Minibinder mutations against pamn-1

The target is probable peptidyl-glycine alpha-amidating monooxygenase pamn-1 isoform X1 from Biomphalaria glabrata, possibly a single domain of it. The site centers on a beta strand and a neighboring, largely hydrophobic surface. All structures and binding outcomes here are computed, and none comes from an experiment.

Target sequence: MCKNSHPVILFAQAKNAPPTILPKDAEDEDHSGLKIYVTHKKQPYVAGVFFLASASFTIPQGHSSFPVDVGCRFSKEKSIFPFAYKPHAHGLGRDITGYQYNGSYHEIDKGHPQWPQTFYPVTNKIEVKNGDYLLGRCTYDSTSMDCPVNVGSTGNDEMCNFYIVFYTDSSVQEPYGECLGTARAEF

Starting minibinder, 67 residues: MLEIDVSFSGFKVEAEVEENEEKDEIYVYFKNKKIDSDDQFLIIFLILNEIARKFNVNILGIEMIKR

In silico complex, binder last:
Amino acid sequence: MCKNSHPVILFAQAKNAPPTILPKDAEDEDHSGLKIYVTHKKQPYVAGVFFLASASFTIPQGHSSFPVDVGCRFSKEKSIFPFAYKPHAHGLGRDITGYQYNGSYHEIDKGHPQWPQTFYPVTNKIEVKNGDYLLGRCTYDSTSMDCPVNVGSTGNDEMCNFYIVFYTDSSVQEPYGECLGTARAEF
Amino acid sequence: MLEIDVSFSGFKVEAEVEENEEKDEIYVYFKNKKIDSDDQFLIIFLILNEIARKFNVNILGIEMIKR
């Protein structure tokens, strides 16, 4: 495995990294770490991540297209400008779409959670302002299941995650956030 | 020692941190061998934010490494 530079998250698209880039239980190959390139020079922008997720849902068995909605109100003073995203779910996931809502829906992007688990470029030019909503919808095909599937971290569970990588004014001290609410939009 | 509580998963990251000021590099070596791969990028971002704060630096990039 090549362990050389992956794209810089602040200024480059993340390289396709497998979900196990930090090998689980691979004792001899699991001396994992990060090499972090830094500067004390002032930068005009800082990169960050906003994490849309639901911590509470159950997918009933036998549905060809079951939706799970996530979202919250964006309350940061400075606008953010998405430039990459990562759709993440487990094996039942079929579509994850993220939106900015300001009175109308603006798609940030959509992805298939069965794609390689990495960050993809956002091509829509979106500004998320204080007071806007960040919303997401995950859809699942549970027709292969004989029982309900709950949210969880194992392969027998599901997830509804939409990571948004953005740039923002470099004065922002903590350029990250979590959106764990269930602010449902009527679709 | 670096400890970060990932609030939604309860995952705690323990790591040795080494700063090389001459090269403008900071190295983080994870002590726990089982990082939840489903949330690994969020965990990495939380680590970067904590490093930026503790060392009063801006992050330019990262590499995954082995010790």

The binder's second and third strands flank target residues Ser32 to Thr39, pairing with their backbone, while its helix lies against Val49, Phe119 and Tyr163. Each round mutates the baseline, the best binder so far. Residues with three-letter names belong to the target unless marked otherwise.

Round 1 changes aspartate 38 to glutamate in the helix, where the backbone hydrogen-bonds to Tyr163. With glutamate in place, the binder is predicted to match the baseline, which stays. The residue now contacts His88 and bonds through its backbone to Lys86, apparently an even trade.

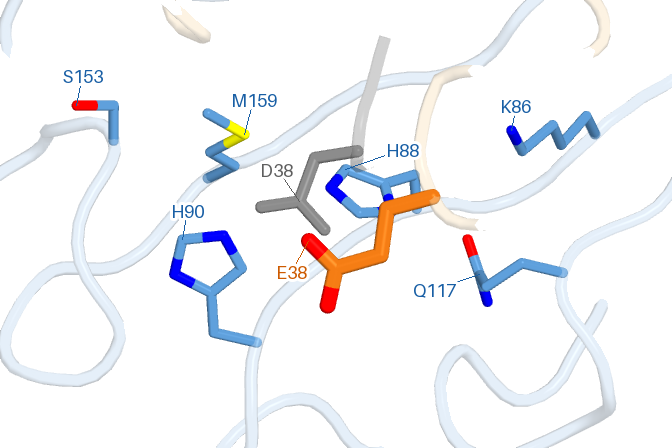
Aspartate 38 (gray) to glutamate (orange), with target residues including Lys86 and His88 in blue. In every panel, a dashed line is a polar contact in that particular model; the description keeps to bonds found in a majority of the models.

Round 2 changes isoleucine 26 to leucine, on the second strand against Val38, and arginine 67 to histidine, at a terminus without lasting contact. Carrying both, the binder is expected to attach with equal firmness, and neither is kept. Leucine preserves the Val38 contact. Histidine reaches His31 and Ser32, while binder Phe8 leaves Phe51.

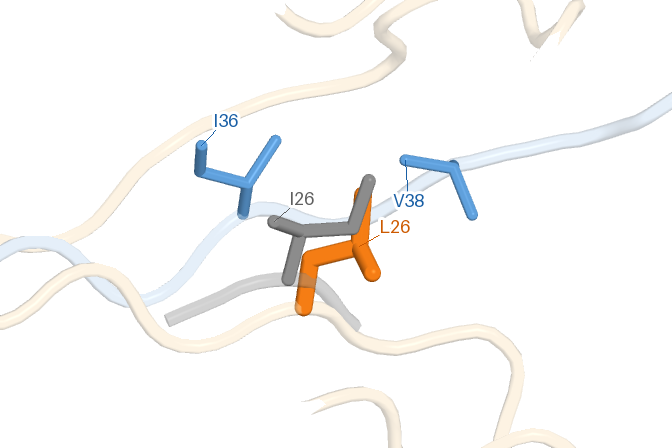
Isoleucine 26 to leucine, beside target Ile36 and Val38.

Round 3 changes tyrosine 29 to histidine and lysine 66 to arginine. The tyrosine grazes Ser32 and Gly33, and the lysine, in the tail, has no regular partner. Predicted affinity comes out even, so the baseline stands. Both replacements only brush the target, which may explain the tie.

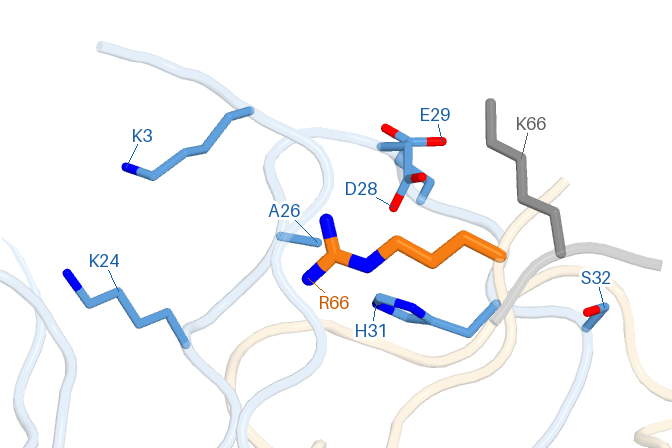
Lysine 66 to arginine, with target Asp28, His31 and Ser32.

Round 4 changes isoleucine 47 to glutamine, glycine 61 to histidine, isoleucine 62 to serine and arginine 67 to histidine. Position 47 skims Leu34, 61 pairs with Tyr37, 62 rests on Ile36 and 67 is free. The set probably impairs binding, by prediction, and is dropped. The histidines meet Tyr37 and Ser32, but binder Gln47 and Met64 lose Leu34. Polar groups at 47 and 62 may suit this greasy patch poorly, though no mutation is isolated.

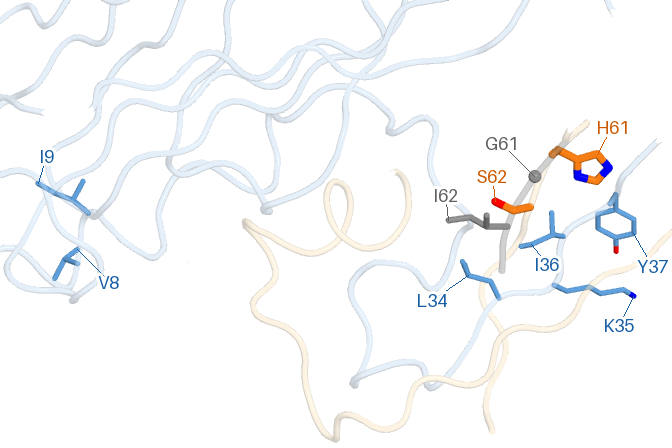
Isoleucine 62 to serine and glycine 61 to histidine, along target Leu34 to Tyr37.

Round 5 changes tyrosine 27 to lysine, aspartate 39 to alanine, asparagine 58 to lysine and leucine 60 to alanine. Their respective partners include Lys35, Tyr163, Gln43 and the stretch from Tyr37 to Thr39. For this variant, computed affinity stays level, and the baseline is unchanged. The binder shifts and loses the bond from 39 to Tyr163, but backbone pairing at 58 and 60 survives, perhaps explaining the tolerance.

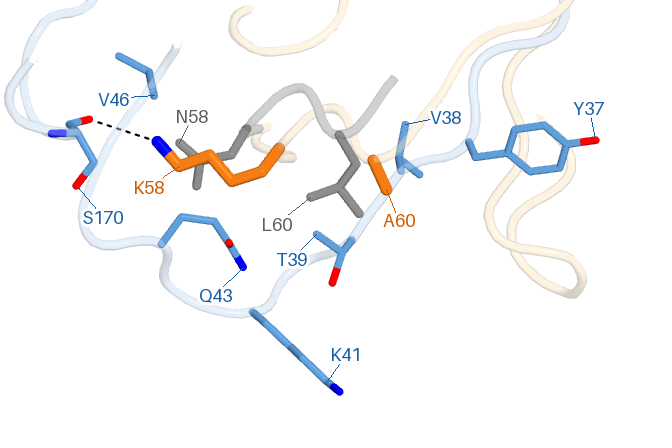
Asparagine 58 to lysine and leucine 60 to alanine, near target Tyr37, Thr39 and Gln43.

Round 6 looks at isoleucine 62 to valine, on the third strand against Ile36. The predicted call is enhanced binding, and this becomes the baseline. Valine rests on Leu34, which binder Ile47 now also engages as binder Met64 leaves it. A smaller side chain that remains hydrophobic and strand-friendly plausibly lets the patch fit better.

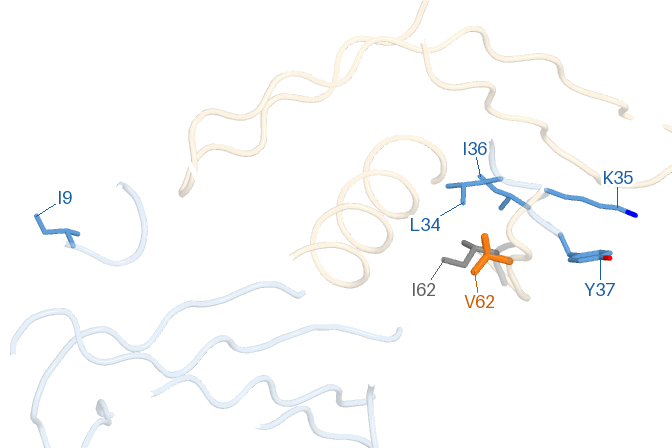
Isoleucine 62 to valine, beside target Leu34 and Ile36.

Round 7 changes asparagine 58 to aspartate and lysine 66 to arginine. The asparagine bonds to the backbones of Thr39 and Lys41 and touches Gln43, while the lysine grazes His31 and Ser32. With both in place, the binder outperforms the baseline in prediction and replaces it. Aspartate bonds to the Gln43 backbone, and arginine lightly meets Glu29 and Asp30. Arginine brought no gain in round 3, hinting that an acid near Lys41 and Lys42 helps, but the credit cannot be divided.

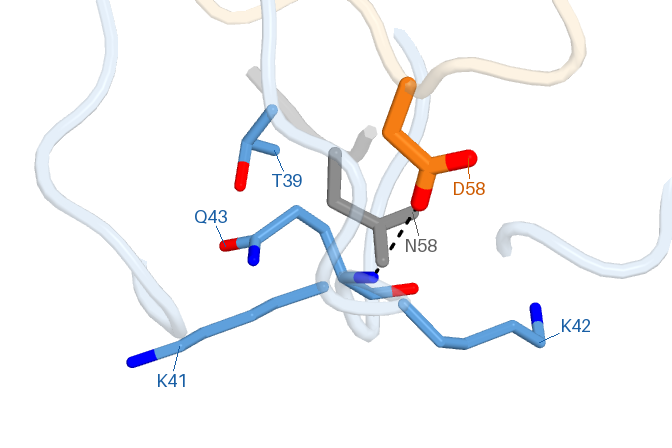
Asparagine 58 to aspartate, with target Thr39, Lys41, Lys42 and Gln43.

Round 8 changes aspartate 58 to glutamate, at the contact with Thr39 and Gln43. Carrying glutamate, the binder is modelled to hold just as firmly, so aspartate stays. The longer acid gives up the Gln43 hydrogen bond but lies against Lys42, suggesting that charge matters more than that bond.

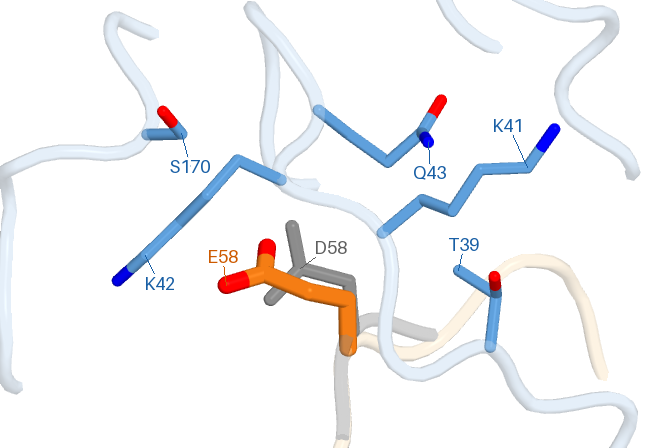
Aspartate 58 to glutamate, near target Lys42 and Gln43.

Round 9 changes valine 28 to alanine, aspartate 38 to glutamine, phenylalanine 41 to isoleucine and methionine 64 to serine. Their partners include Leu34, His88, Phe119 and Leu10, respectively. Set against the baseline, predicted affinity comes out even, and nothing is adopted. The first three contacts persist and glutamine adds Met159, possibly offsetting the packing lost at 64.

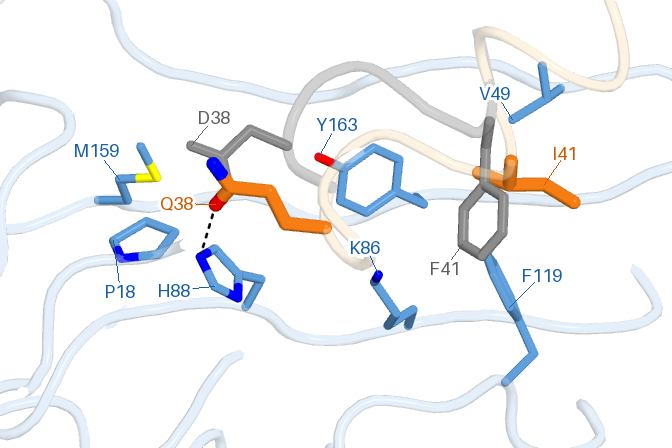
Aspartate 38 to glutamine and phenylalanine 41 to isoleucine, with target His88, Phe119 and Tyr163.

Round 10 changes aspartate 24 to threonine and glutamate 25 to lysine on the second strand. The aspartate lies against Val38, and the glutamate forms a salt bridge with Lys35. The pair probably weakens modelled binding and is discarded. Threonine keeps only the backbone bond to Val38, and lysine sits against Lys35 and Tyr37. Repulsion between the lysines is a plausible cause, though threonine may contribute.

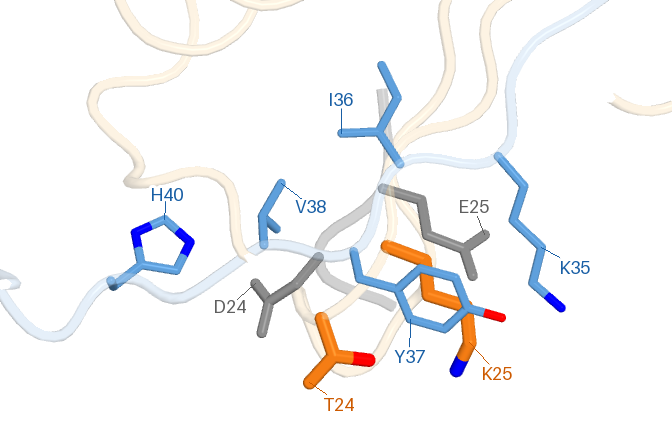
Glutamate 25 to lysine and aspartate 24 to threonine, beside target Lys35, Tyr37 and Val38.

Round 11 changes phenylalanine 45 to glutamine and glutamate 63 to aspartate. The ring projects from the helix among Phe11, Ala47, Gly48, Val49 and Val165, and the glutamate hydrogen-bonds to Tyr37. For this variant, predicted affinity falls sharply, so the baseline holds. Aspartate keeps the Tyr37 bond, but glutamine hardly reaches the pocket and the binder shifts. Lost hydrophobic burial seems the likelier cause.

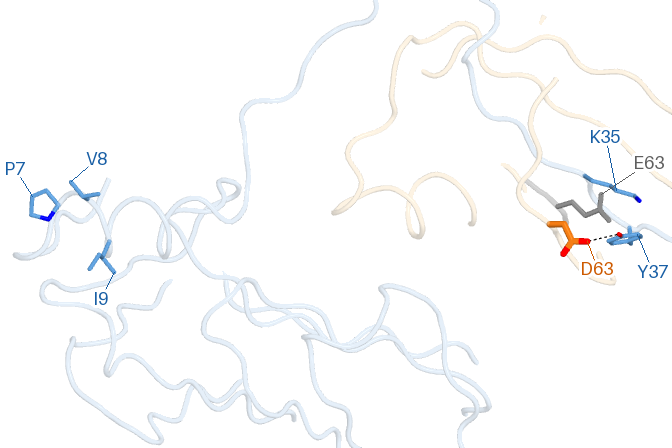
Glutamate 63 to aspartate, with target Ile9, Lys35 and Tyr37.

Round 12 looks at phenylalanine 30 to tyrosine, isoleucine 47 to valine, arginine 53 to lysine and glycine 61 to alanine. Position 30 covers Ser32 to Leu34, 47 touches Leu34, 53 has no stable partner and 61 pairs with Tyr37. The predicted call is stronger binding, and all four join the baseline. Tyrosine and valine preserve their contacts, lysine grazes Glu174, and alanine adds packing against Tyr37. That methyl group may help, but it is not tested alone.

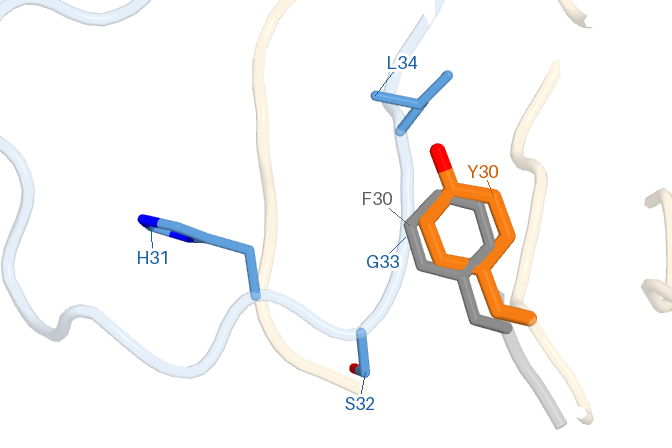
Phenylalanine 30 to tyrosine, along target His31 to Leu34.

Round 13 changes valine 28 to alanine, where the backbone pairs with Leu34, and phenylalanine 41 to isoleucine, against Lys86 and Phe119. With these in place, the binder is predicted to match the baseline, which is retained. The pairing persists, and isoleucine meets Val49, Phe119 and Tyr163, so a ring appears unnecessary at 41.

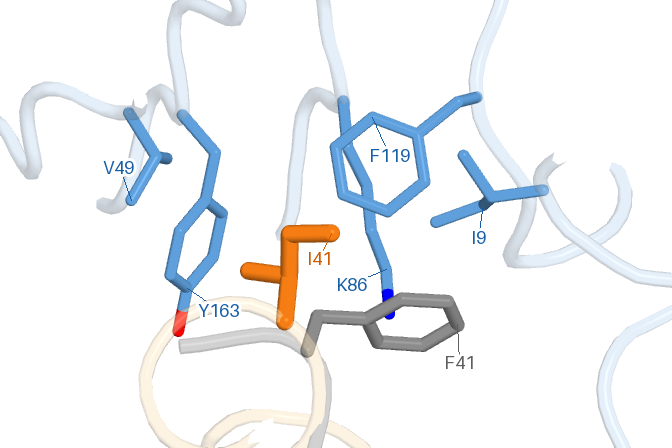
Phenylalanine 41 to isoleucine, among target Val49, Phe119 and Tyr163.

Round 14 changes glutamate 25 to tyrosine and arginine 66 to serine, replacing residues now salt-bridged to Lys35 and Asp28, respectively. Carrying both, the binder is expected to attach equally firmly, and the baseline stays. Tyrosine still touches Lys35, and serine bonds to the Asp30 backbone. Both bridges seem dispensable, although a new one between binder Lys53 and target Glu174 may compensate.

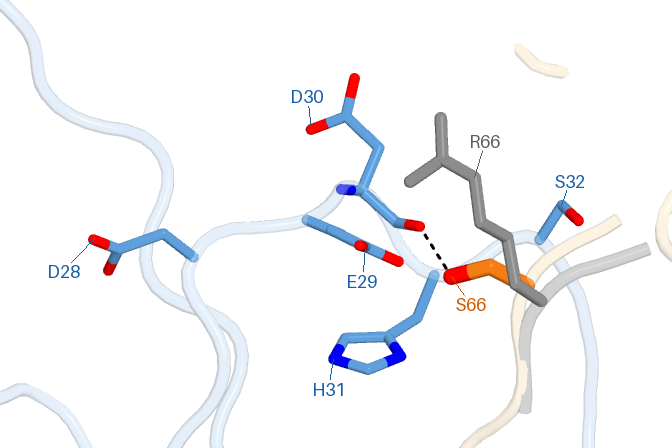
Arginine 66 to serine, near target Asp28 and Asp30.

Round 15 changes phenylalanine 45 to arginine, leucine 48 to phenylalanine, alanine 61 to glycine and glutamate 63 to leucine. Position 45 fills its pocket, 48 touches Phe11 and Ile36, and 61 and 63 contact Tyr37. Computed affinity comes out far behind, and the set is dropped. Arginine leaves the pocket for Tyr176, 48 keeps its partners, and 61 and 63 lose their side-chain contacts with Tyr37. As in round 11, the vacated pocket is the leading suspect, since burying a charge there would be costly.

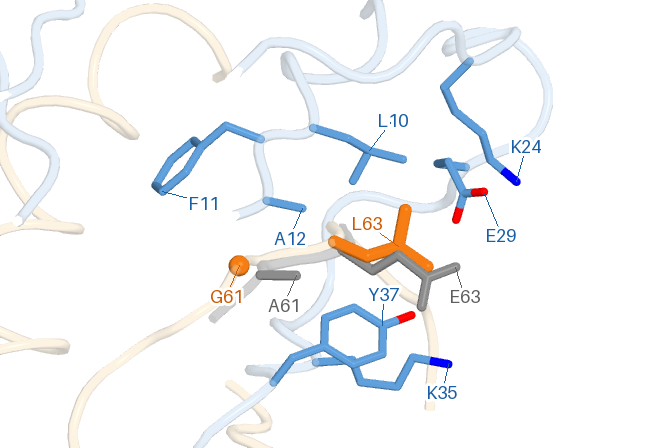
Glutamate 63 to leucine and alanine 61 to glycine, with target Leu10, Lys35 and Tyr37.

Round 16 changes isoleucine 59 to valine, on the third strand against Phe11 and Ile36. This probably makes no difference to predicted binding, so isoleucine remains. Valine loses Phe11 but keeps Ile36 and bonds through its backbone to Gln13, seemingly a balanced exchange.

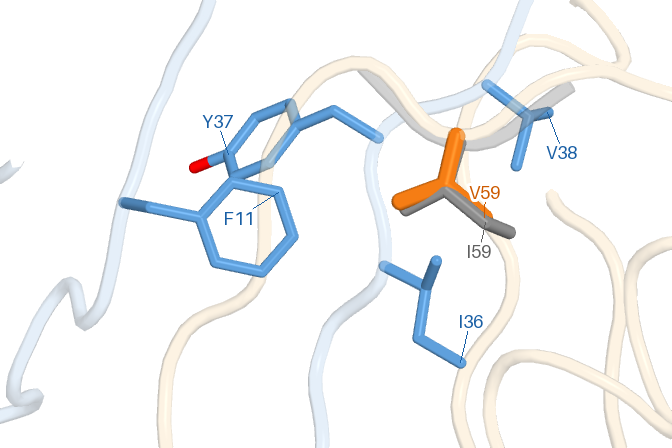
Isoleucine 59 to valine, beside target Phe11 and Ile36.

Round 17 changes isoleucine 26 to valine, where the binder pairs with Ile36 and touches Val38. For this variant, modelled affinity stays level, and the baseline stands. Both contacts remain, as with leucine, suggesting that several aliphatic shapes fit.

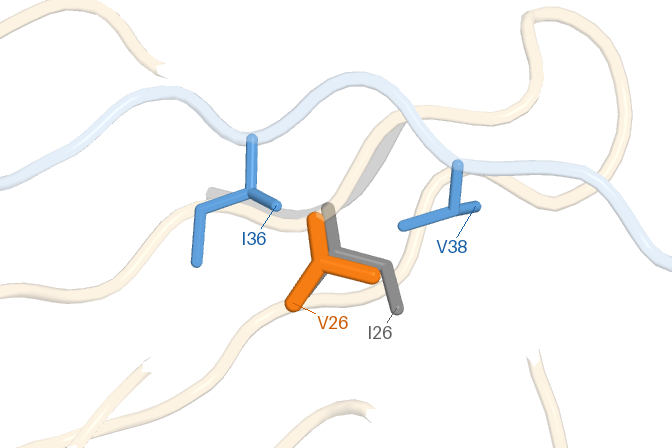
Isoleucine 26 to valine, beside target Ile36 and Val38.

The best design is the round 12 baseline, predicted to bind far better than the start, with a confidently modelled interface. This binder carries Tyr30, Val47, Lys53, Asp58, Ala61, Val62 and Arg66.

Final sequence: MLEIDVSFSGFKVEAEVEENEEKDEIYVYYKNKKIDSDDQFLIIFLVLNEIAKKFNVDILAVEMIRR

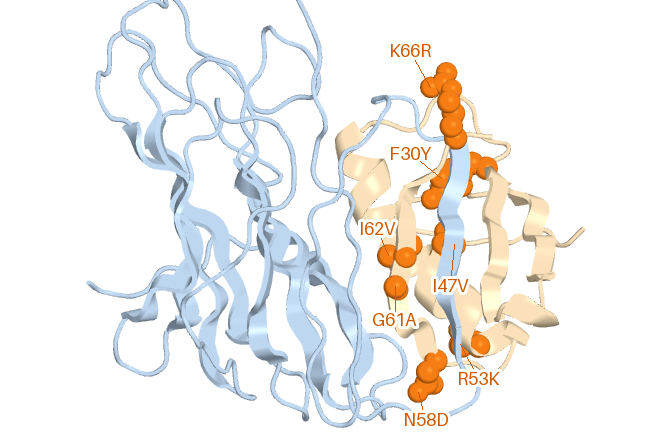
The final complex, with the target pale blue, the binder pale orange and side chains that differ from the start as orange spheres.

The predictions favor a binder whose strands, at positions 24 to 30 and 58 to 65, pair with both edges of target Ser32 to Thr39. They favor hydrophobic side chains at 26, 47, 48, 59 and 62 around target Leu34, Ile36 and Val38, with valine at 62 the only gain traced to a single mutation. In the helix they favor phenylalanine at 45, while 41 accepts phenylalanine or isoleucine. An acid at 58 and alanine at 61 also look useful, though both arrive with other mutations. Positions 28, 38 and 66 are more forgiving. The choices to avoid, all inferred from combined mutations, are a polar or charged residue at 45, polar residues at 47 and 62, and a positive charge at 25 facing target Lys35.